The target is a DUF3108 domain-containing protein from Cytophagia.

Target sequence: MKKTTQILILISMIFSWQLNAQVVDTIRVGDHFKMINQLEMGTTKDIIFTEVAGVVRSVSLKTKSTEKVNINGIDYLAFRHSWTTGSPETSGDFYYLCEPETLKPVQHIRNTKQNGKEAFSFQGMKIVGLDSAKDNSKQDFSLELTEPTYNWEIDLETYSLLPMKMGYEAVMNFYHPRGTAPNFYRLKIIGDEKLMLPDGRELDCWILFTDYGGTQPTKFWYTKTNQNFIKMKGKYKQLTIRKERIF

Starting binder: FLANLRYVLRILIRYSRRNFDDDDDDDDHRRRRLERVENLIKILEQLLEDLRERYDDDDDDDDDDDDEAEEIETAIERLIKKLRRKEKFLQR

The predicted pose of the binder on its target:
Amino acid sequence: MKKTTQILILISMIFSWQLNAQVVDTIRVGDHFKMINQLEMGTTKDIIFTEVAGVVRSVSLKTKSTEKVNINGIDYLAFRHSWTTGSPETSGDFYYLCEPETLKPVQHIRNTKQNGKEAFSFQGMKIVGLDSAKDNSKQDFSLELTEPTYNWEIDLETYSLLPMKMGYEAVMNFYHPRGTAPNFYRLKIIGDEKLMLPDGRELDCWILFTDYGGTQPTKFWYTKTNQNFIKMKGKYKQLTIRKERIF
Amino acid sequence: FLANLRYVLRILIRYSRRNFDDDDDDDDHRRRRLERVENLIKILEQLLEDLRERYDDDDDDDDDDDDEAEEIETAIERLIKKLRRKEKFLQR
Repeated sequence: MKKTTQILILISMIFSWQLNAQVVDTIRVGDHFKMINQLEMGTTKDIIFTEVAGVVRSVSLKTKSTEKVNINGIDYLAFRHSWTTGSPETSGDFYYLCEPETLKPVQHIRNTKQNGKEAFSFQGMKIVGLDSAKDNSKQDFSLELTEPTYNWEIDLETYSLLPMKMGYEAVMNFYHPRGTAPNFYRLKIIGDEKLMLPDGRELDCWILFTDYGGTQPTKFWYTKTNQNFIKMKGKYKQLTIRKERIF
Repeated sequence: FLANLRYVLRILIRYSRRNFDDDDDDDDHRRRRLERVENLIKILEQLLEDLRERYDDDDDDDDDDDDEAEEIETAIERLIKKLRRKEKFLQR
């Protein structure tokens, strides 16, 4: 085989690998979401249940609202969640404030019987207790970051803005306010399927996958047309956790 | 909306039967069971309110959906009544 022919074969192989590898997308806080105009506004409800060996062990209801708000002349996105669980201690109300184009977190406020008020201010490279929040159990909280982070509590809404396609893969940095550090999660479109709704309609869906660092393999179904959330199924040890969108 | 709500209601009915048909009167089990009954009632009342807001506000327009909505409303109300009787039993 001539040297020129061997070089062309090698170049073609390298070119093919580069085309396949460029789907991995590192999304950082401050990046604009190209699909922000498709963010689902208004009120939605999800039923959430856990199963052990096929038996439902708990049921809860989460009501979510998403709206634009103007505070002192500045536009934000406000996410309000209400969670009714089988335990009064964990039921509560939640408020998340974000910048409208980027979902950069600004505030996170939790109200549960178990933990009282837990309020946080996101200040770029640090997360601190929100000083203006009365009776804040996290008033003295301080966490230094190596980079800004997204709010894990609006993960479903954030995922809906990914440029989903077969094989798409992204890495995003999320913080859960009860944690000691943010986590990078790898998100991948692993397939698609047509879901038959209870009324006989078919929905073409993407299947988004993450395992949360290896411990909690989880699938999310989003419609292909508008990337609306349909359902989630995850596993943690012997628990199966399911979320089903009602509306 | 109605198809999804009917599916969810089926799950909640099954959950209720499996968790609240037990006659165990142990005080520790009774209190936890009472909390779960009360929370399921809260969930059902929220779903009932959502259903009524969507279908009671427009009397003239959609007779087929009104019939399905009425069937679902009746099933939710029946389940709430059953759970309230269990609530009273657990409070004795």

All structures here, and every reported gain, loss or lack of change, are computational estimates rather than measurements.

The first mutant carries F1A, at the binder's N-terminus, where the phenylalanine rests against target I246 and F247. F1A is predicted to be binding-neutral. Alanine only grazes target R201 and I246, but binder L5 now reaches F247 and V8 reaches target E244, which may compensate for the ring. The starting design remains the parent, the sequence on which new substitutions are made.

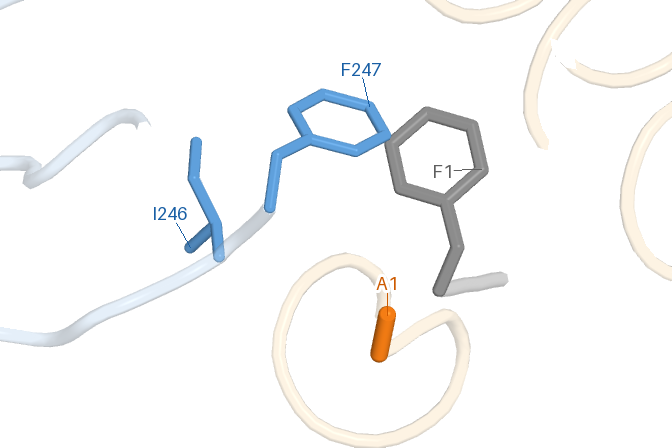
F1A beside target I246 and F247, with the old side chain gray, the new one orange and target residues blue. The close-ups each come from a single predicted structure, whose polar contacts are dashed; the text counts only contacts that most of the models share.

The next mutant combines V8A in helix 1 with L47Y in helix 2. Binder V8 sits against target I47 and I246, while L47 only brushes target L61 and I246. There is reason to expect that the pair makes binding much weaker. Tyrosine makes fuller contact with L61 and I246, but alanine nearly loses both its partners. A hydrophobic gap, crowding by the ring, or both could be responsible.

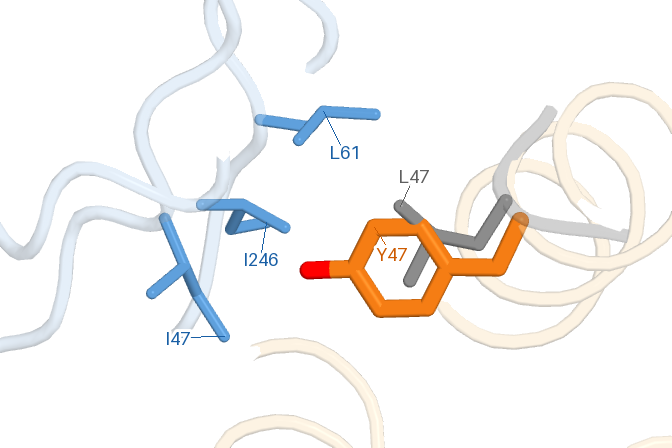
L47Y with target I47, L61 and I246.

N4I replaces a helix 1 asparagine that touches target I246 and hydrogen-bonds to its backbone. N4I is predicted to leave the binder holding the target more tightly. Isoleucine gives up the hydrogen bond but lies against both target P198 and I246, and binder L12 gains contact with target I47. These nonpolar neighbors seem to suit a hydrocarbon side chain better than an amide. This mutant becomes the parent.

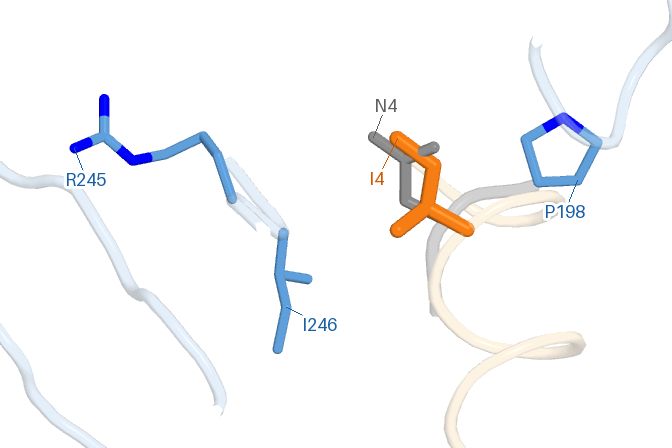
N4I with target P198, R245 and I246.

F1L puts leucine in place of the binder ring lying on target I246 and F247. The substitution is a predicted loss for binding and is dropped. Leucine makes only glancing contact with target R201 and I246. Alanine did the same without penalty in the earlier parent, so the contacts do not explain the difference.

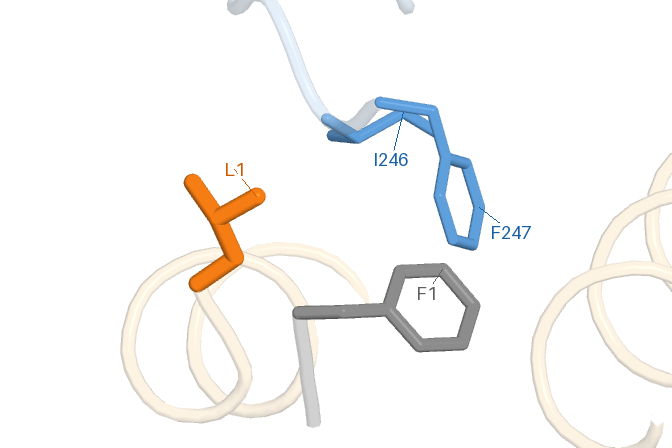
F1L with target I246 and F247.

R36F and D50Q come together in helix 2. Binder R36 just skims target G86, whereas D50 touches target F247 and forms a salt bridge with K45. Binding is expected to be much weaker. Phenylalanine finds no stable partner, and glutamine keeps both neighbors but, being uncharged, loses the salt bridge. Binder N39 also loses a hydrogen bond to the backbone of target V59. The missing charge pair is a plausible cause, though R36F may contribute.

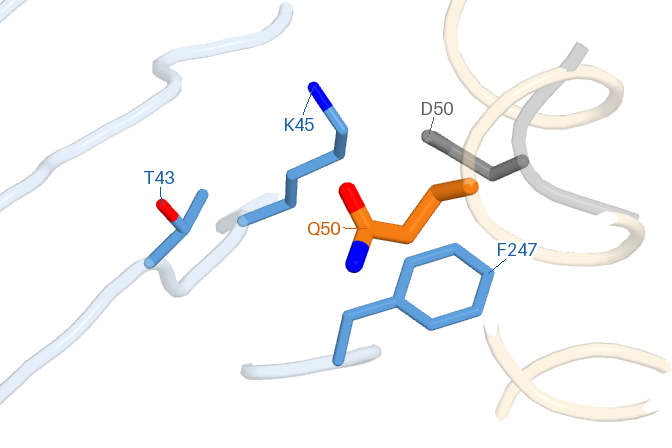
D50Q with target T43, K45 and F247.

F1M returns to the binder phenylalanine beside target I246 and F247. As modelled, it leaves the binder attached just as tightly. Methionine keeps both contacts, so a flexible nonpolar chain can apparently stand in for the ring. The parent retains F1.

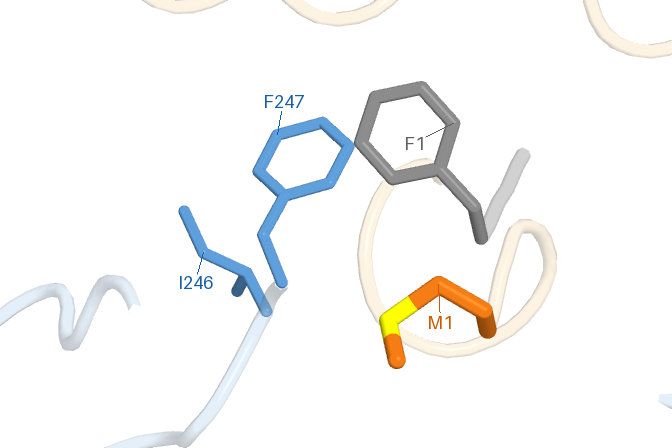
F1M with target I246 and F247.

V8D and R54F change a binder valine touching target I47 and a helix 2 arginine lying against target F247. Together they are a large predicted loss for binding. Phenylalanine still meets F247, but aspartate loses I47 and sits near the like charge of target E244, while binder Y7 loses its hydrogen bond to target R242. Repulsion and a charge in hydrophobic surroundings are likely costs, although the effect of R54F cannot be separated.

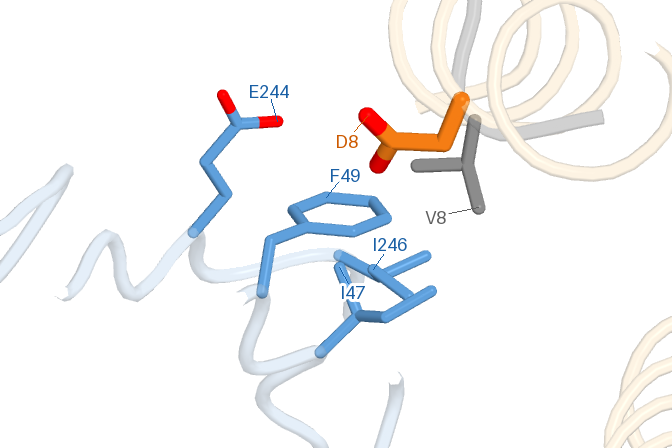
V8D with target I47, F49, E244 and I246.

L5M alters a helix 1 leucine with no consistent target contact in the parent. There is reason to expect that binding becomes neither stronger nor weaker. Methionine just reaches target I246, presumably too lightly to matter, and is not kept.

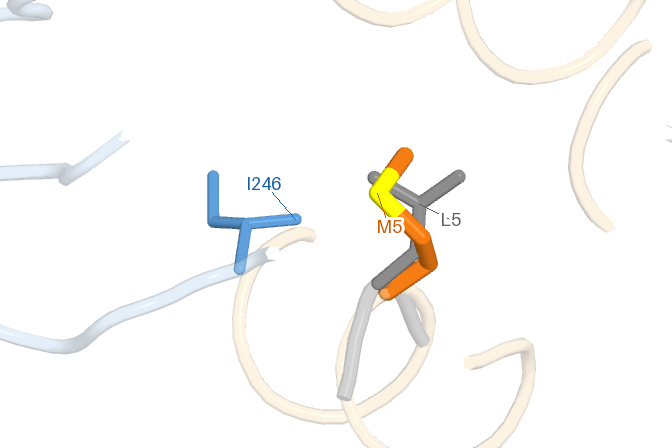
L5M with target I246.

Y15W is paired with D50S. Binder Y15, in helix 1, lies along target V56 and V59, and D50 makes the salt bridge to target K45. The pair is predicted to leave the binder gripping far less tightly. Tryptophan keeps both valines and adds target S58, while serine stays near K45 and F247 without the salt bridge. As in the D50Q mutant, binder L12 loses target I47 and N39 loses its bond to V59. This repetition points toward the aspartate, but does not clear the bulkier ring.

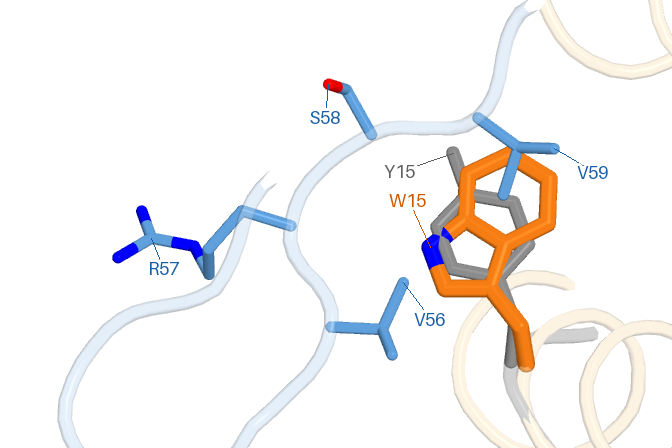
Y15W with target V56, R57, S58 and V59.

L47A and R54E both fall in helix 2, where the parent's leucine contacts target L61 and its arginine contacts target F247. The combination is a large computed loss for binding. Alanine leaves L61 and only brushes F247, glutamate has no lasting contact, and binder Q46 loses its hydrogen bond to target T84. Both substitutions remove contact, so either could be costly.

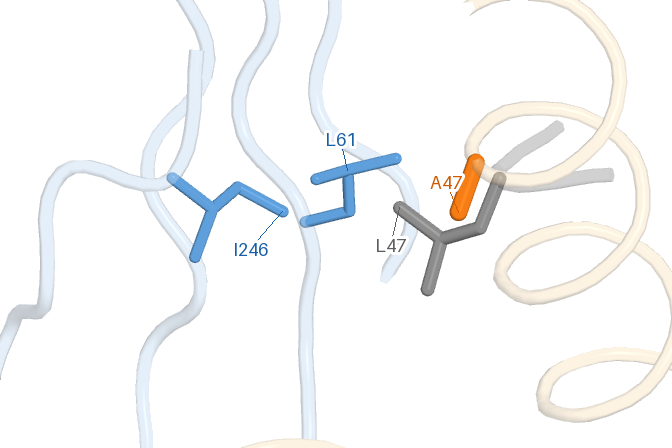
L47A with target L61 and I246.

R14N and R54H replace two binder arginines, the former without a regular target partner and the latter against target F247. Binding is expected to be weaker. Asparagine likewise stays off the target and histidine still touches F247, so the contacts offer no clear explanation. The parent is unchanged.

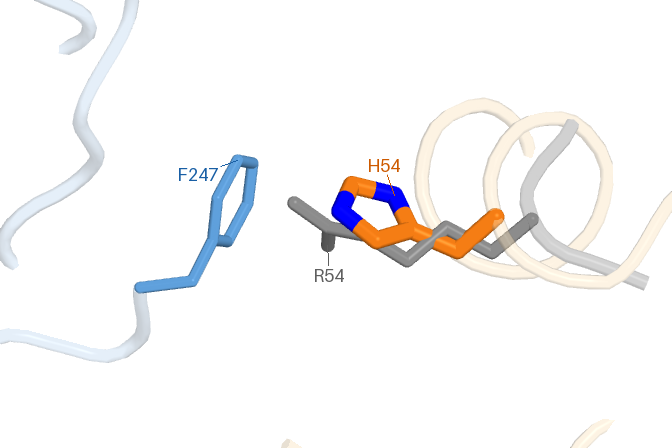
R54H with target F247.

V8I arrives with K42E. Binder V8 touches target I47, and K42, in helix 2, only grazes target T84. With this pair, the binder is predicted to bind the target more tightly. Isoleucine spans target I47 and I246, and glutamate settles against T84. Binder N39 trades a backbone hydrogen bond with target T85 for one with G86, and Q46 gains one to target K45, although Y7 loses its bond to R242. Fuller hydrophobic packing or a better-seated helix 2 could account for the gain. Both substitutions pass into the new parent.

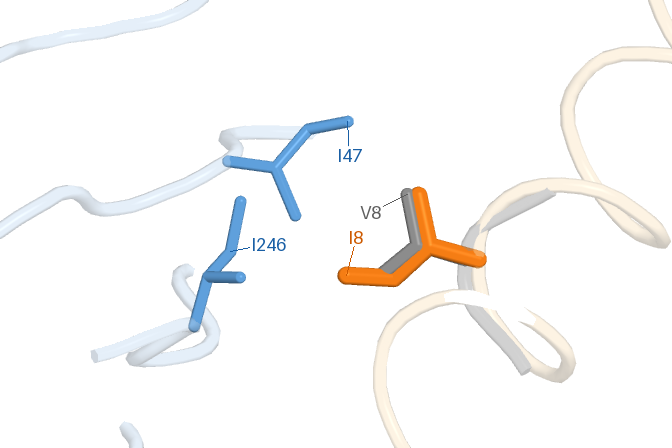
V8I with target I47 and I246.

L5M is tried on this parent, whose L5 still has no firm target contact. It is predicted to be binding-neutral. Methionine again only skims target I246, suggesting a peripheral position, and leucine stays.

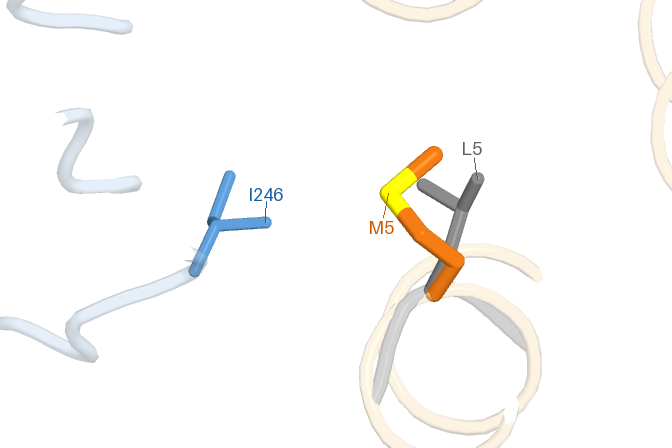
L5M with target I246 in the parent carrying I8 and E42.

I8V shortens the binder isoleucine spanning target I47 and I246, leaving E42 in place. There is reason to expect that binding is neither stronger nor weaker. Valine keeps I47 and loses I246, so the extra carbon appears dispensable, and K42E probably supplied most of the earlier gain. The parent keeps I8.

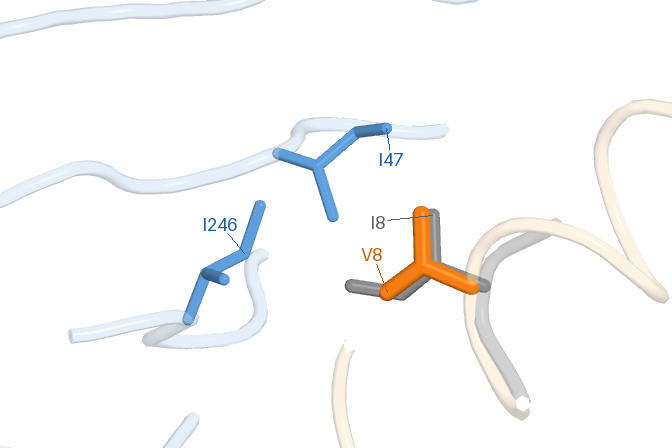
I8V with target I47 and I246.

L12M changes a helix 1 leucine that bridges target I47 and V59. As modelled, L12M leaves the binder holding on less tightly. Methionine retains V59 but loses I47, and binder contacts from Y7 to target R242 and Y15 to target S58 evidently do not compensate. Branched leucine may fill this hydrophobic space better than a straight chain.

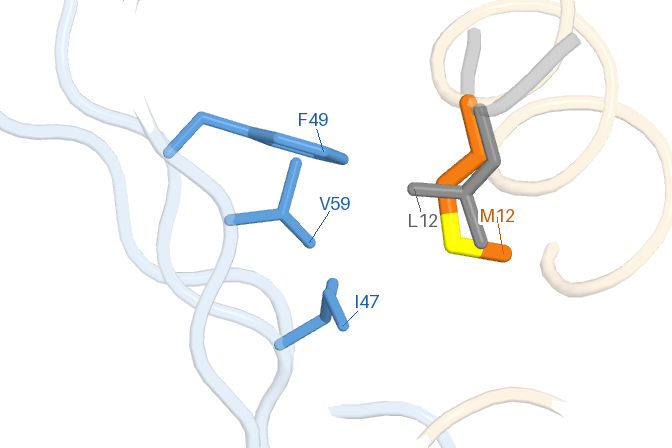
L12M with target I47, F49 and V59.

The best design overall carries N4I, V8I and K42E, and is predicted to bind far better than the start.

Final binder: FLAILRYILRILIRYSRRNFDDDDDDDDHRRRRLERVENLIEILEQLLEDLRERYDDDDDDDDDDDDEAEEIETAIERLIKKLRRKEKFLQR

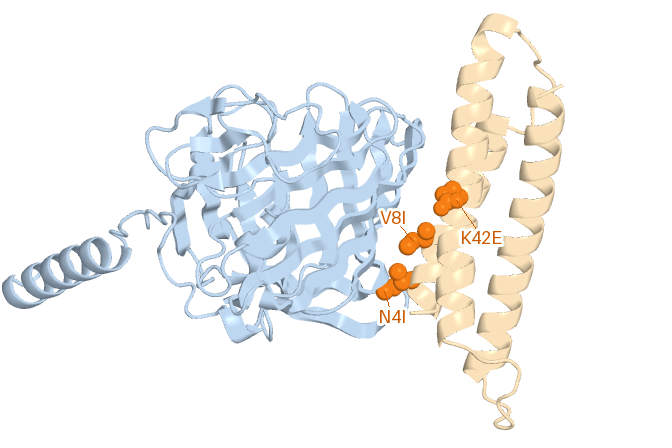
The whole final complex, with the target pale blue, the binder pale orange and side chains that differ from the start as orange spheres.

Against this target, the predictions favor a nonpolar face on binder helix 1: isoleucine at 4 against target P198 and I246, valine or isoleucine at 8 against I47, and leucine at 12 between I47 and V59. Binder I11 and Y15 extend that face over target F49, V56 and V59, while positions 1 and 5 tolerate methionine without benefit.

On helix 2, they favor glutamate over lysine at 42, beside target T84. Binder N39 and Q46 supply hydrogen bonds, I43 and L47 cover target L61, D50 pairs with K45, and R54 lies on F247. The evidence for keeping Y15, L47, D50 and R54 comes only from double mutants, as does the warning against alanine or aspartate at 8. The predictions also advise against leucine at 1 and methionine at 12.